Biochemist: The target is a bacterial HIT domain-containing protein, with this sequence: MADTTSQKPHCIVCKQDNATVPLLTLTFQDNQFAICPQHLPILIHNPQMLVGILPGAENLKEADHGDQ

The starting binder is an antibody Fv: VH: EVQLVESGGGLVQPGGSLRLSCAASGFTINPGYMNWVRQAPGKGLEWVGEIFIYKDTSTTHYAESVKGRFTISRDDSKNSLYLQMNSLKTEDTAVYYCARLNRKKPPGESPYYKMDPWGQGTTVTVSS VL: DIVMTQTPLSLSVTPGQPASISCKSSYSLRYYNHDRGVNWVLQKPGQSPQRLIYENEKRDSGVPDRFSGSGSGTDFTLKISRVEAEDVGVYYCMQTLYLTTFGQGTKLEIK

Predicted complex (target, then binder):
Amino acid sequence: MADTTSQKPHCIVCKQDNATVPLLTLTFQDNQFAICPQHLPILIHNPQMLVGILPGAENLKEADHGDQ
Amino acid sequence: EVQLVESGGGLVQPGGSLRLSCAASGFTINPGYMNWVRQAPGKGLEWVGEIFIYKDTSTTHYAESVKGRFTISRDDSKNSLYLQMNSLKTEDTAVYYCARLNRKKPPGESPYYKMDPWGQGTTVTVSS
Amino acid sequence: DIVMTQTPLSLSVTPGQPASISCKSSYSLRYYNHDRGVNWVLQKPGQSPQRLIYENEKRDSGVPDRFSGSGSGTDFTLKISRVEAEDVGVYYCMQTLYLTTFGQGTKLEIK
Repeated sequence: MADTTSQKPHCIVCKQDNATVPLLTLTFQDNQFAICPQHLPILIHNPQMLVGILPGAENLKEADHGDQ
Repeated sequence: EVQLVESGGGLVQPGGSLRLSCAASGFTINPGYMNWVRQAPGKGLEWVGEIFIYKDTSTTHYAESVKGRFTISRDDSKNSLYLQMNSLKTEDTAVYYCARLNRKKPPGESPYYKMDPWGQGTTVTVSS
Repeated sequence: DIVMTQTPLSLSVTPGQPASISCKSSYSLRYYNHDRGVNWVLQKPGQSPQRLIYENEKRDSGVPDRFSGSGSGTDFTLKISRVEAEDVGVYYCMQTLYLTTFGQGTKLEIK
């Protein structure tokens, strides 16, 4: 196992790593991802932008119609 | 009608500077991902850099081969993207494309990302 | 940077015969438990590149089903089940999980 070839956490939106921005860990569908505070509002208010970026985000669009 | 048009290419000597423009129509560049990709004569595609635009902020990334010499910027009022190229080298000779990383959710279809559209390209020649 | 290595770099195929292109990444394109994988793009002569496959195996809209992608981790394959004259061009694998990189390209020609 090579540490330089290991997966390096980065914001799923802007791809900056923790040397540049703080990263918040999120768990979704048994996977972990990271998002920076600058882009966390996208997950909160406009998760459709994450389709193709966050695996499974298309399922969030199916849940956005109604809470009832 | 979605279109990207690059301009500003030309002949420049090594060490010189050049600014490329990419005008977008049919969509707005904010929010979104915009990219510069180049292709040297007879060679393959090489990614140059990316800008992610969201409201008042933007985040840029560059290929190591151009980092420190090239800068991507935007002008929302003109719906345009720019590539400022400084300290040009003969290795920078290429056709330069701008391209949108497009997110789509067509009705009744799965969502997807693709690099679409691409512009037609603008040629930069760096020679003494 | 993630290096994408394609083989072969040139391929000459009789119409109606299959073609296969391999792409290897220098680092796993599996992000946690997901293969975000490769995109395959085609640049036809005189044209801008167009995407064929995204996320290893998903075809873009309008792409014929004779194109298929497979693979995971570091090894990826594009297959054309029956090559047609319109398939001529240069095929690239690329990844966008990290900073975008392209393979060297595979030139497909008709015999």

What does the site look like?

Structural biologist: It is mostly loops. On the target, the heavy chain (HC) covers a nonpolar patch around Val13, Ile42 and Met49, while the light chain (LC) meets Gln7, His10 and the strand from Asn31 to Ala34. Numbering is sequential along each chain. All the structures and outcomes here are computed predictions, plausible but untested by experiment.

Biochemist: What happens on changing HC tyrosine 33 to phenylalanine?

Structural biologist: This CDR-H1 tyrosine rests against target Val13 and hydrogen-bonds to its backbone. The variant is expected to be a weaker binder than the start. It has no reliable pose, but phenylalanine lacks only the hydroxyl, so losing that bond is the likely cost.

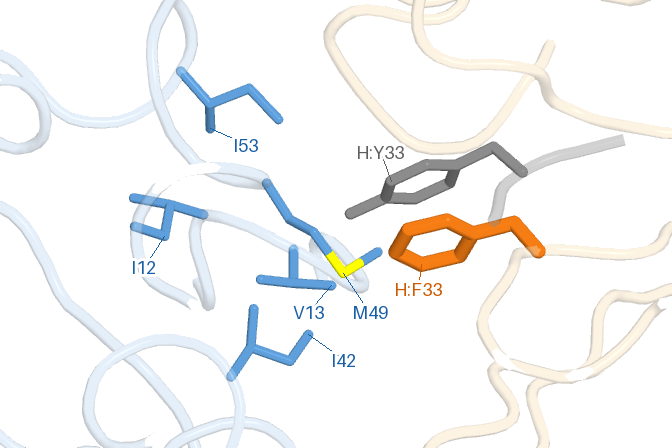
HC tyrosine 33 (gray) to phenylalanine (orange), with target Val13, Ile42 and Ile53 among the residues in blue. Dashes in these pictures mark polar contacts in a single prediction; the text goes by what most predictions agree on, which may be fewer bonds.

Biochemist: How about HC phenylalanine 52 to aspartate with LC arginine 36 to serine?

Structural biologist: HC Phe52, in CDR-H2, sits among target Val13, His39, Ile42 and Met49, and LC Arg36, in CDR-L1, bonds to the backbone of target Gly52. Predicted affinity falls sharply, and the new contacts are uncertain. Burying a charge in that patch is probably costly, though either replacement could be responsible.

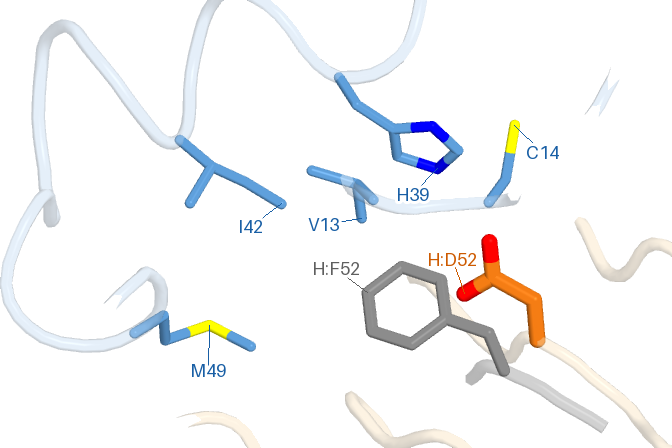
HC phenylalanine 52 to aspartate, overlaid on the earlier pose with target Val13, His39, Ile42 and Met49.

Biochemist: And HC proline 111 to lysine?

Structural biologist: That CDR-H3 proline touches target Val51. The replacement is predicted to be neutral and is not kept. The lysine finds no lasting partner, and the binder shifts, gaining LC hydrogen bonds to the backbone of target Gln32 and Ala34 while losing HC contacts with target Gln16 and Ile53. These may cancel out.

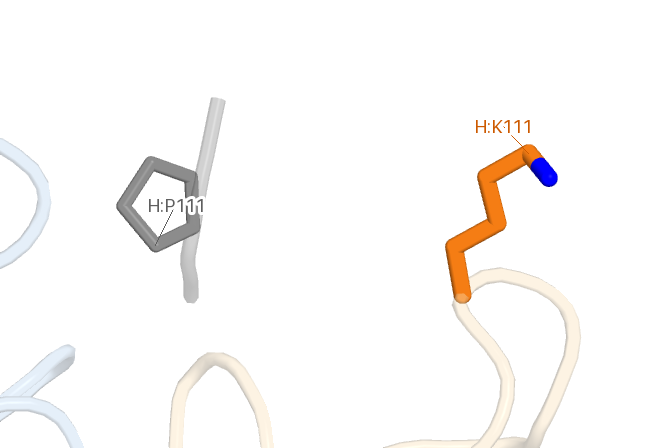
HC proline 111 to lysine, with the earlier binder overlaid on the new pose.

Biochemist: What about HC threonine 59 to valine?

Structural biologist: This CDR-H2 threonine lies against target Cys14 and Gln16. Valine is predicted to diminish binding, and cannot be placed with confidence. The two side chains have similar shapes, so the hydroxyl may suit this fairly polar edge better than a methyl.

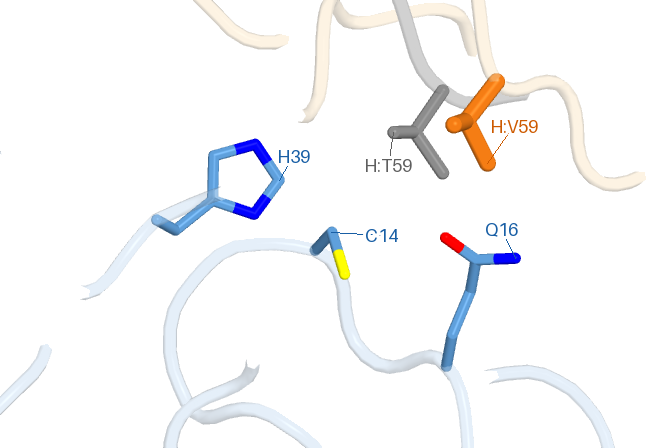
HC threonine 59 to valine, overlaid on the earlier pose with target Cys14, Gln16 and His39.

Biochemist: What does LC tyrosine 31 to leucine do?

Structural biologist: The tyrosine, in CDR-L1, contacts target His10 and Phe33 and hydrogen-bonds to the His10 backbone. The replacement is predicted to destabilize the complex greatly. No dependable pose emerges, but leucine offers neither a flat ring nor a hydroxyl, and both plausibly matter beside these aromatic residues.

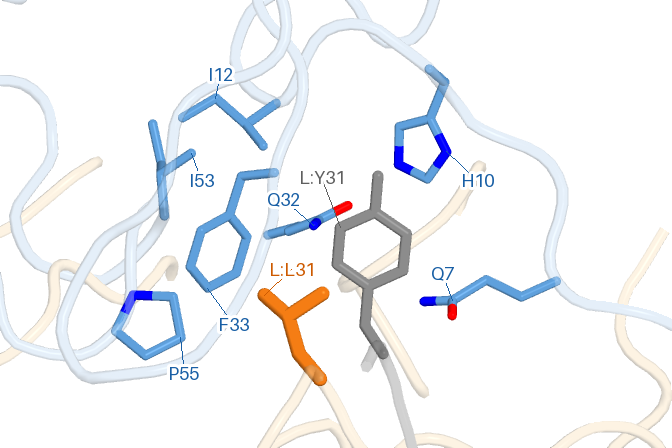
LC tyrosine 31 to leucine, overlaid on the earlier pose with target His10, Ile12 and Phe33.

Biochemist: And HC tyrosine 54 to asparagine?

Structural biologist: That CDR-H2 ring leans on target Ile42 and Met49. The variant is expected to be a much weaker binder. Its contacts are unclear, but a short, polar amide probably cannot cover those greasy side chains.

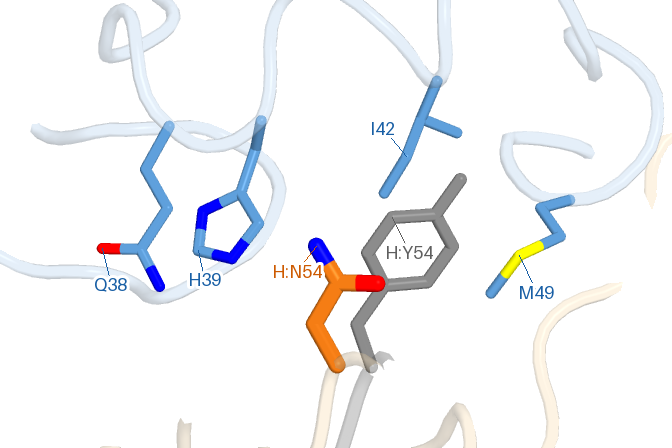
HC tyrosine 54 to asparagine, overlaid on the earlier pose with target Ile42 and Met49.

Biochemist: Suppose HC arginine 103 to leucine comes with LC arginine 30 to valine?

Structural biologist: HC Arg103, in CDR-H3, lies along target Met49 and Val51, while LC Arg30, in CDR-L1, has no regular partner on the target. Predicted affinity is about unchanged, so the start remains the best design so far. The leucine keeps only the Val51 contact, and the valine stays uninvolved. Neither charge seems essential in this setting.

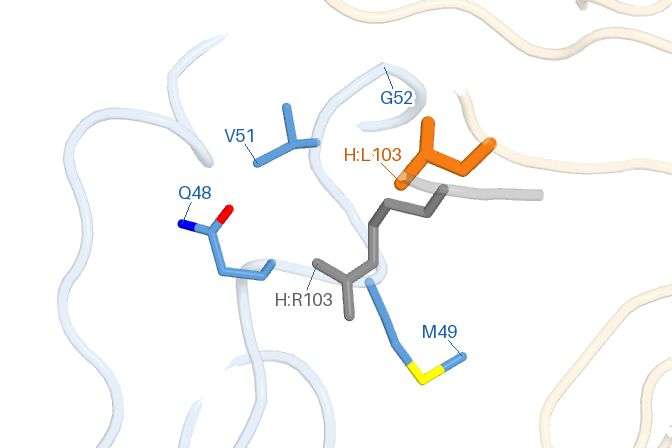
HC arginine 103 to leucine, near target Met49 and Val51.

Biochemist: What about HC phenylalanine 52 to asparagine, alone?

Structural biologist: This removes the ring nestled among target Val13, His39, Ile42 and Met49. It is predicted to be strongly deleterious, with no trustworthy pose. Asparagine is uncharged, so loss of the large nonpolar ring could explain both this result and the aspartate variant.

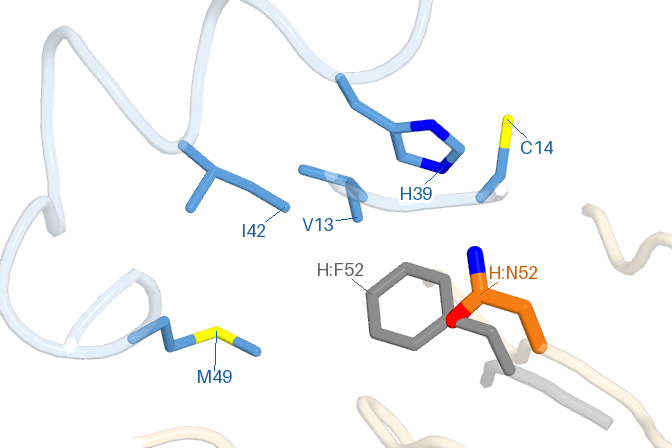
HC phenylalanine 52 to asparagine, overlaid on the earlier pose with target Val13, His39, Ile42 and Met49.

Biochemist: And LC tyrosine 32 to phenylalanine?

Structural biologist: This CDR-L1 tyrosine rests on target Gln32 and Phe33. The replacement is predicted to boost binding, making this the best design so far. The ring keeps those partners and adds target Pro9, Thr25 and Ala34. LC Tyr31 gains a bond to the Ala34 backbone and LC Leu97 meets target His10, although HC His61 leaves target Gln16. Without a hydroxyl to accommodate, the ring probably settles more snugly against the strand.

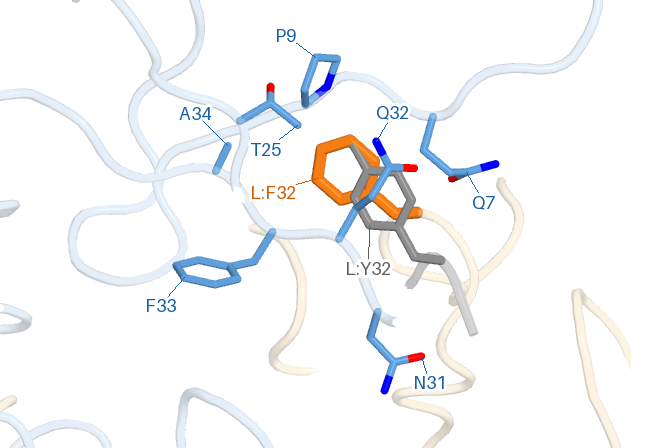
LC tyrosine 32 to phenylalanine, with target Pro9, Thr25, Gln32, Phe33 and Ala34.

Biochemist: With that carried forward, what does HC tyrosine 113 to glutamate do?

Structural biologist: Here the CDR-H3 tyrosine covers target Gly52 and Ile53. Predicted affinity falls. Glutamate makes no lasting contact, and HC Thr59 loses target Cys14, despite some gains elsewhere. A carboxylate is presumably a poor match for this nonpolar stretch of loop.

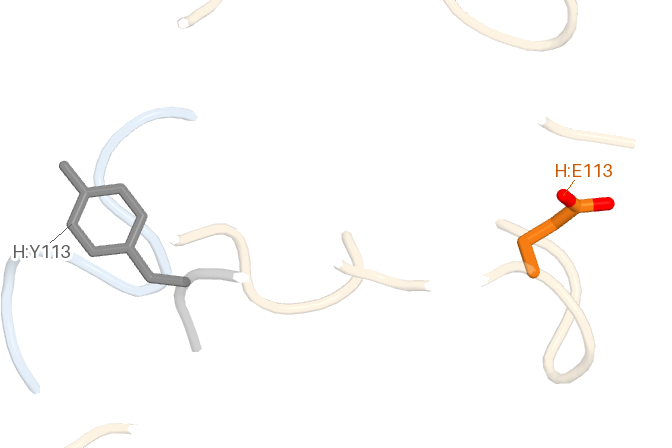
HC tyrosine 113 to glutamate, with the earlier binder overlaid on the new pose.

Biochemist: How about HC lysine 55 to glycine with HC arginine 103 to leucine?

Structural biologist: HC Lys55, in CDR-H2, does not consistently reach the target, and HC Arg103 now touches target Ile53. The pair is predicted to be deleterious. Leucine contacts target Val51 instead, and glycine has no partner. Glycine might loosen the loop bearing HC Phe52 and Tyr54, but the arginine's contacts have changed since the earlier leucine variant, so the cause remains open.

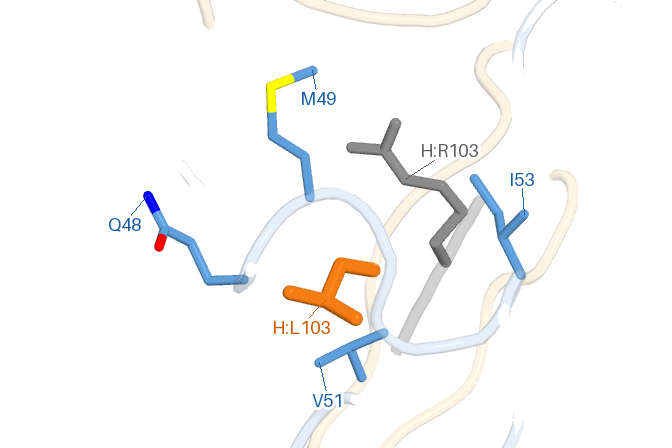
HC arginine 103 to leucine, near target Met49, Val51 and Ile53.

Biochemist: And LC phenylalanine 32 to tyrosine with LC histidine 34 to threonine?

Structural biologist: The phenylalanine spans target Pro9, Thr25 and Gln32 through Ala34, and the nearby histidine touches target Asn31. This variant is expected to be a weaker binder than the best design so far. The tyrosine bonds to the backbone of target Gln32 and reaches Asn31 and Pro55, but gives up Pro9, Thr25 and Ala34. The threonine is disengaged, and LC Tyr31 loses its hold on target His10 and Ile12. That fits a preference for phenylalanine, though losing the histidine may contribute.

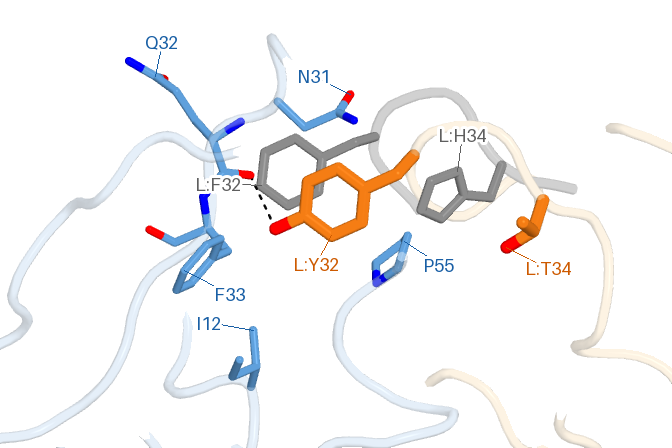
LC phenylalanine 32 to tyrosine and histidine 34 to threonine, with the earlier binder overlaid on the new pose beside target Asn31, Gln32, Phe33 and Pro55.

Biochemist: What happens with HC lysine 104 to phenylalanine?

Structural biologist: This CDR-H3 lysine only grazes target Val51. The replacement is predicted to stabilize the complex and is carried forward. The ring lies against target Met49 and Ile53, and HC Lys105 forms a main-chain hydrogen bond with that methionine. HC His61 and Arg103 pick up target Lys15 and Gly52 respectively, while HC Phe52 loses target Ile42 and Met49. Covering more of the nonpolar patch is the likely benefit.

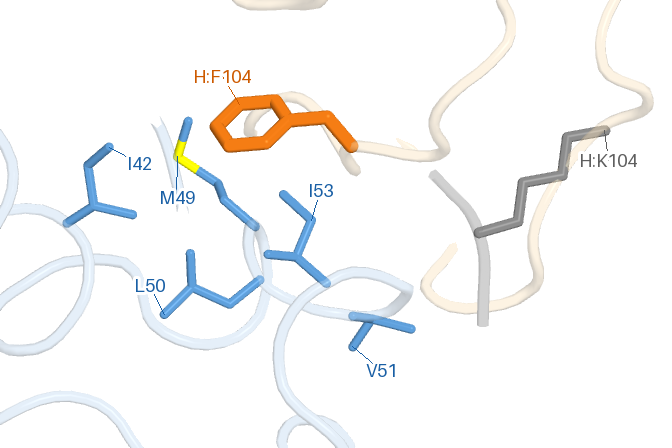
HC lysine 104 to phenylalanine, with the earlier binder overlaid on the new pose beside target Met49, Val51 and Ile53.

Biochemist: What about HC phenylalanine 104 to methionine with LC tyrosine 27 to histidine?

Structural biologist: The phenylalanine sits on target Met49 and Ile53, while the CDR-L1 tyrosine touches target Gln7 and bonds to its backbone. Predicted affinity rises, and both replacements are kept. Methionine holds the same partners, histidine touches Gln7 without the bond, and HC Arg103 and Lys105 lose some packing. These contacts do not explain the gain. Flexible methionine may fit the patch better, but neither replacement can be credited alone.

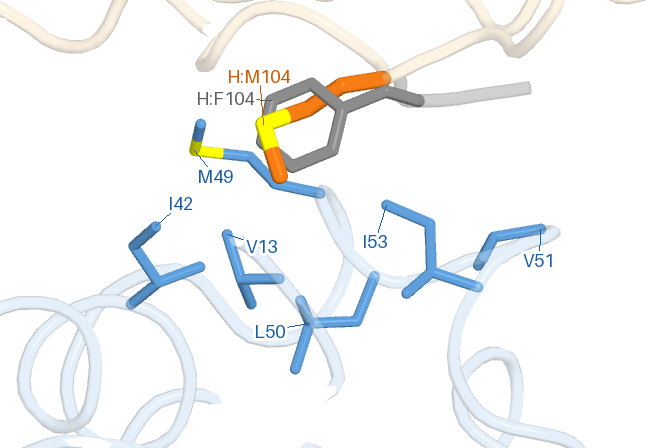
HC phenylalanine 104 to methionine, with target Val13, Ile42, Met49 and Ile53.

Biochemist: And HC glutamate 50 to lysine with LC leucine 97 to tyrosine?

Structural biologist: The CDR-H2 glutamate forms a salt bridge with target Lys15. The CDR-L3 leucine lies against target His10 and bonds to it through its own backbone. The pair is predicted to diminish binding severely, leaving the pose uncertain. A lysine facing Lys15 would probably turn attraction into repulsion, and tyrosine may crowd His10, but their effects cannot be separated.

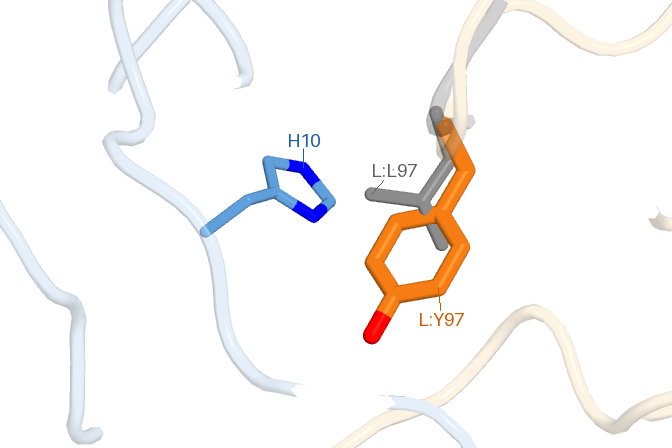
LC leucine 97 to tyrosine, overlaid on the earlier pose with target His10.

Biochemist: Which design comes out best overall?

Structural biologist: The one combining HC lysine 104 to methionine, LC tyrosine 27 to histidine and LC tyrosine 32 to phenylalanine. It is expected to be a much stronger binder than the start, with moderate confidence in its modelled interface. Its sequence is: VH: EVQLVESGGGLVQPGGSLRLSCAASGFTINPGYMNWVRQAPGKGLEWVGEIFIYKDTSTTHYAESVKGRFTISRDDSKNSLYLQMNSLKTEDTAVYYCARLNRMKPPGESPYYKMDPWGQGTTVTVSS VL: DIVMTQTPLSLSVTPGQPASISCKSSHSLRYFNHDRGVNWVLQKPGQSPQRLIYENEKRDSGVPDRFSGSGSGTDFTLKISRVEAEDVGVYYCMQTLYLTTFGQGTKLEIK

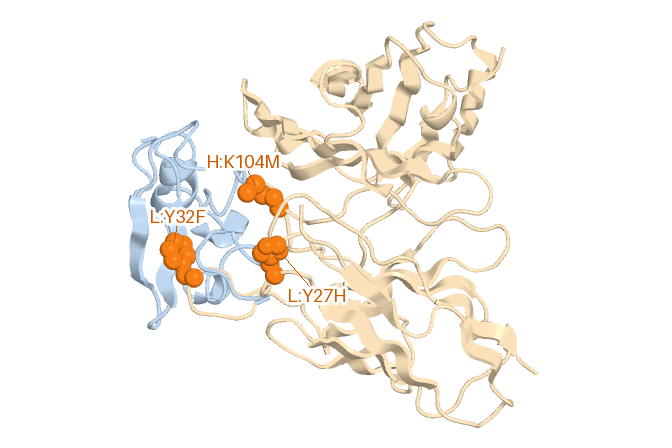
The final complex, with the target pale blue, the binder pale orange and side chains that differ from the start as orange spheres.

Biochemist: So what does this target want from a binder?

Structural biologist: The predictions favor nonpolar cover over target Val13, Ile42, Met49 and Ile53, with aromatic rings at HC 52 and 54 and methionine or phenylalanine at HC 104. Along the target's strand and His10 loop, they favor phenylalanine at LC 32 beside tyrosine at LC 31. Hydroxyls need judging by position: the predictions prefer one at HC 33, where it reaches the target backbone, and at HC 59, but none at LC 32.

They also favor keeping HC Glu50 opposite target Lys15, although that evidence comes from a paired replacement. They disfavor small polar residues at HC 52 or 54, leucine at LC 31, glutamate at HC 113 and, probably, a positive charge facing target Lys15.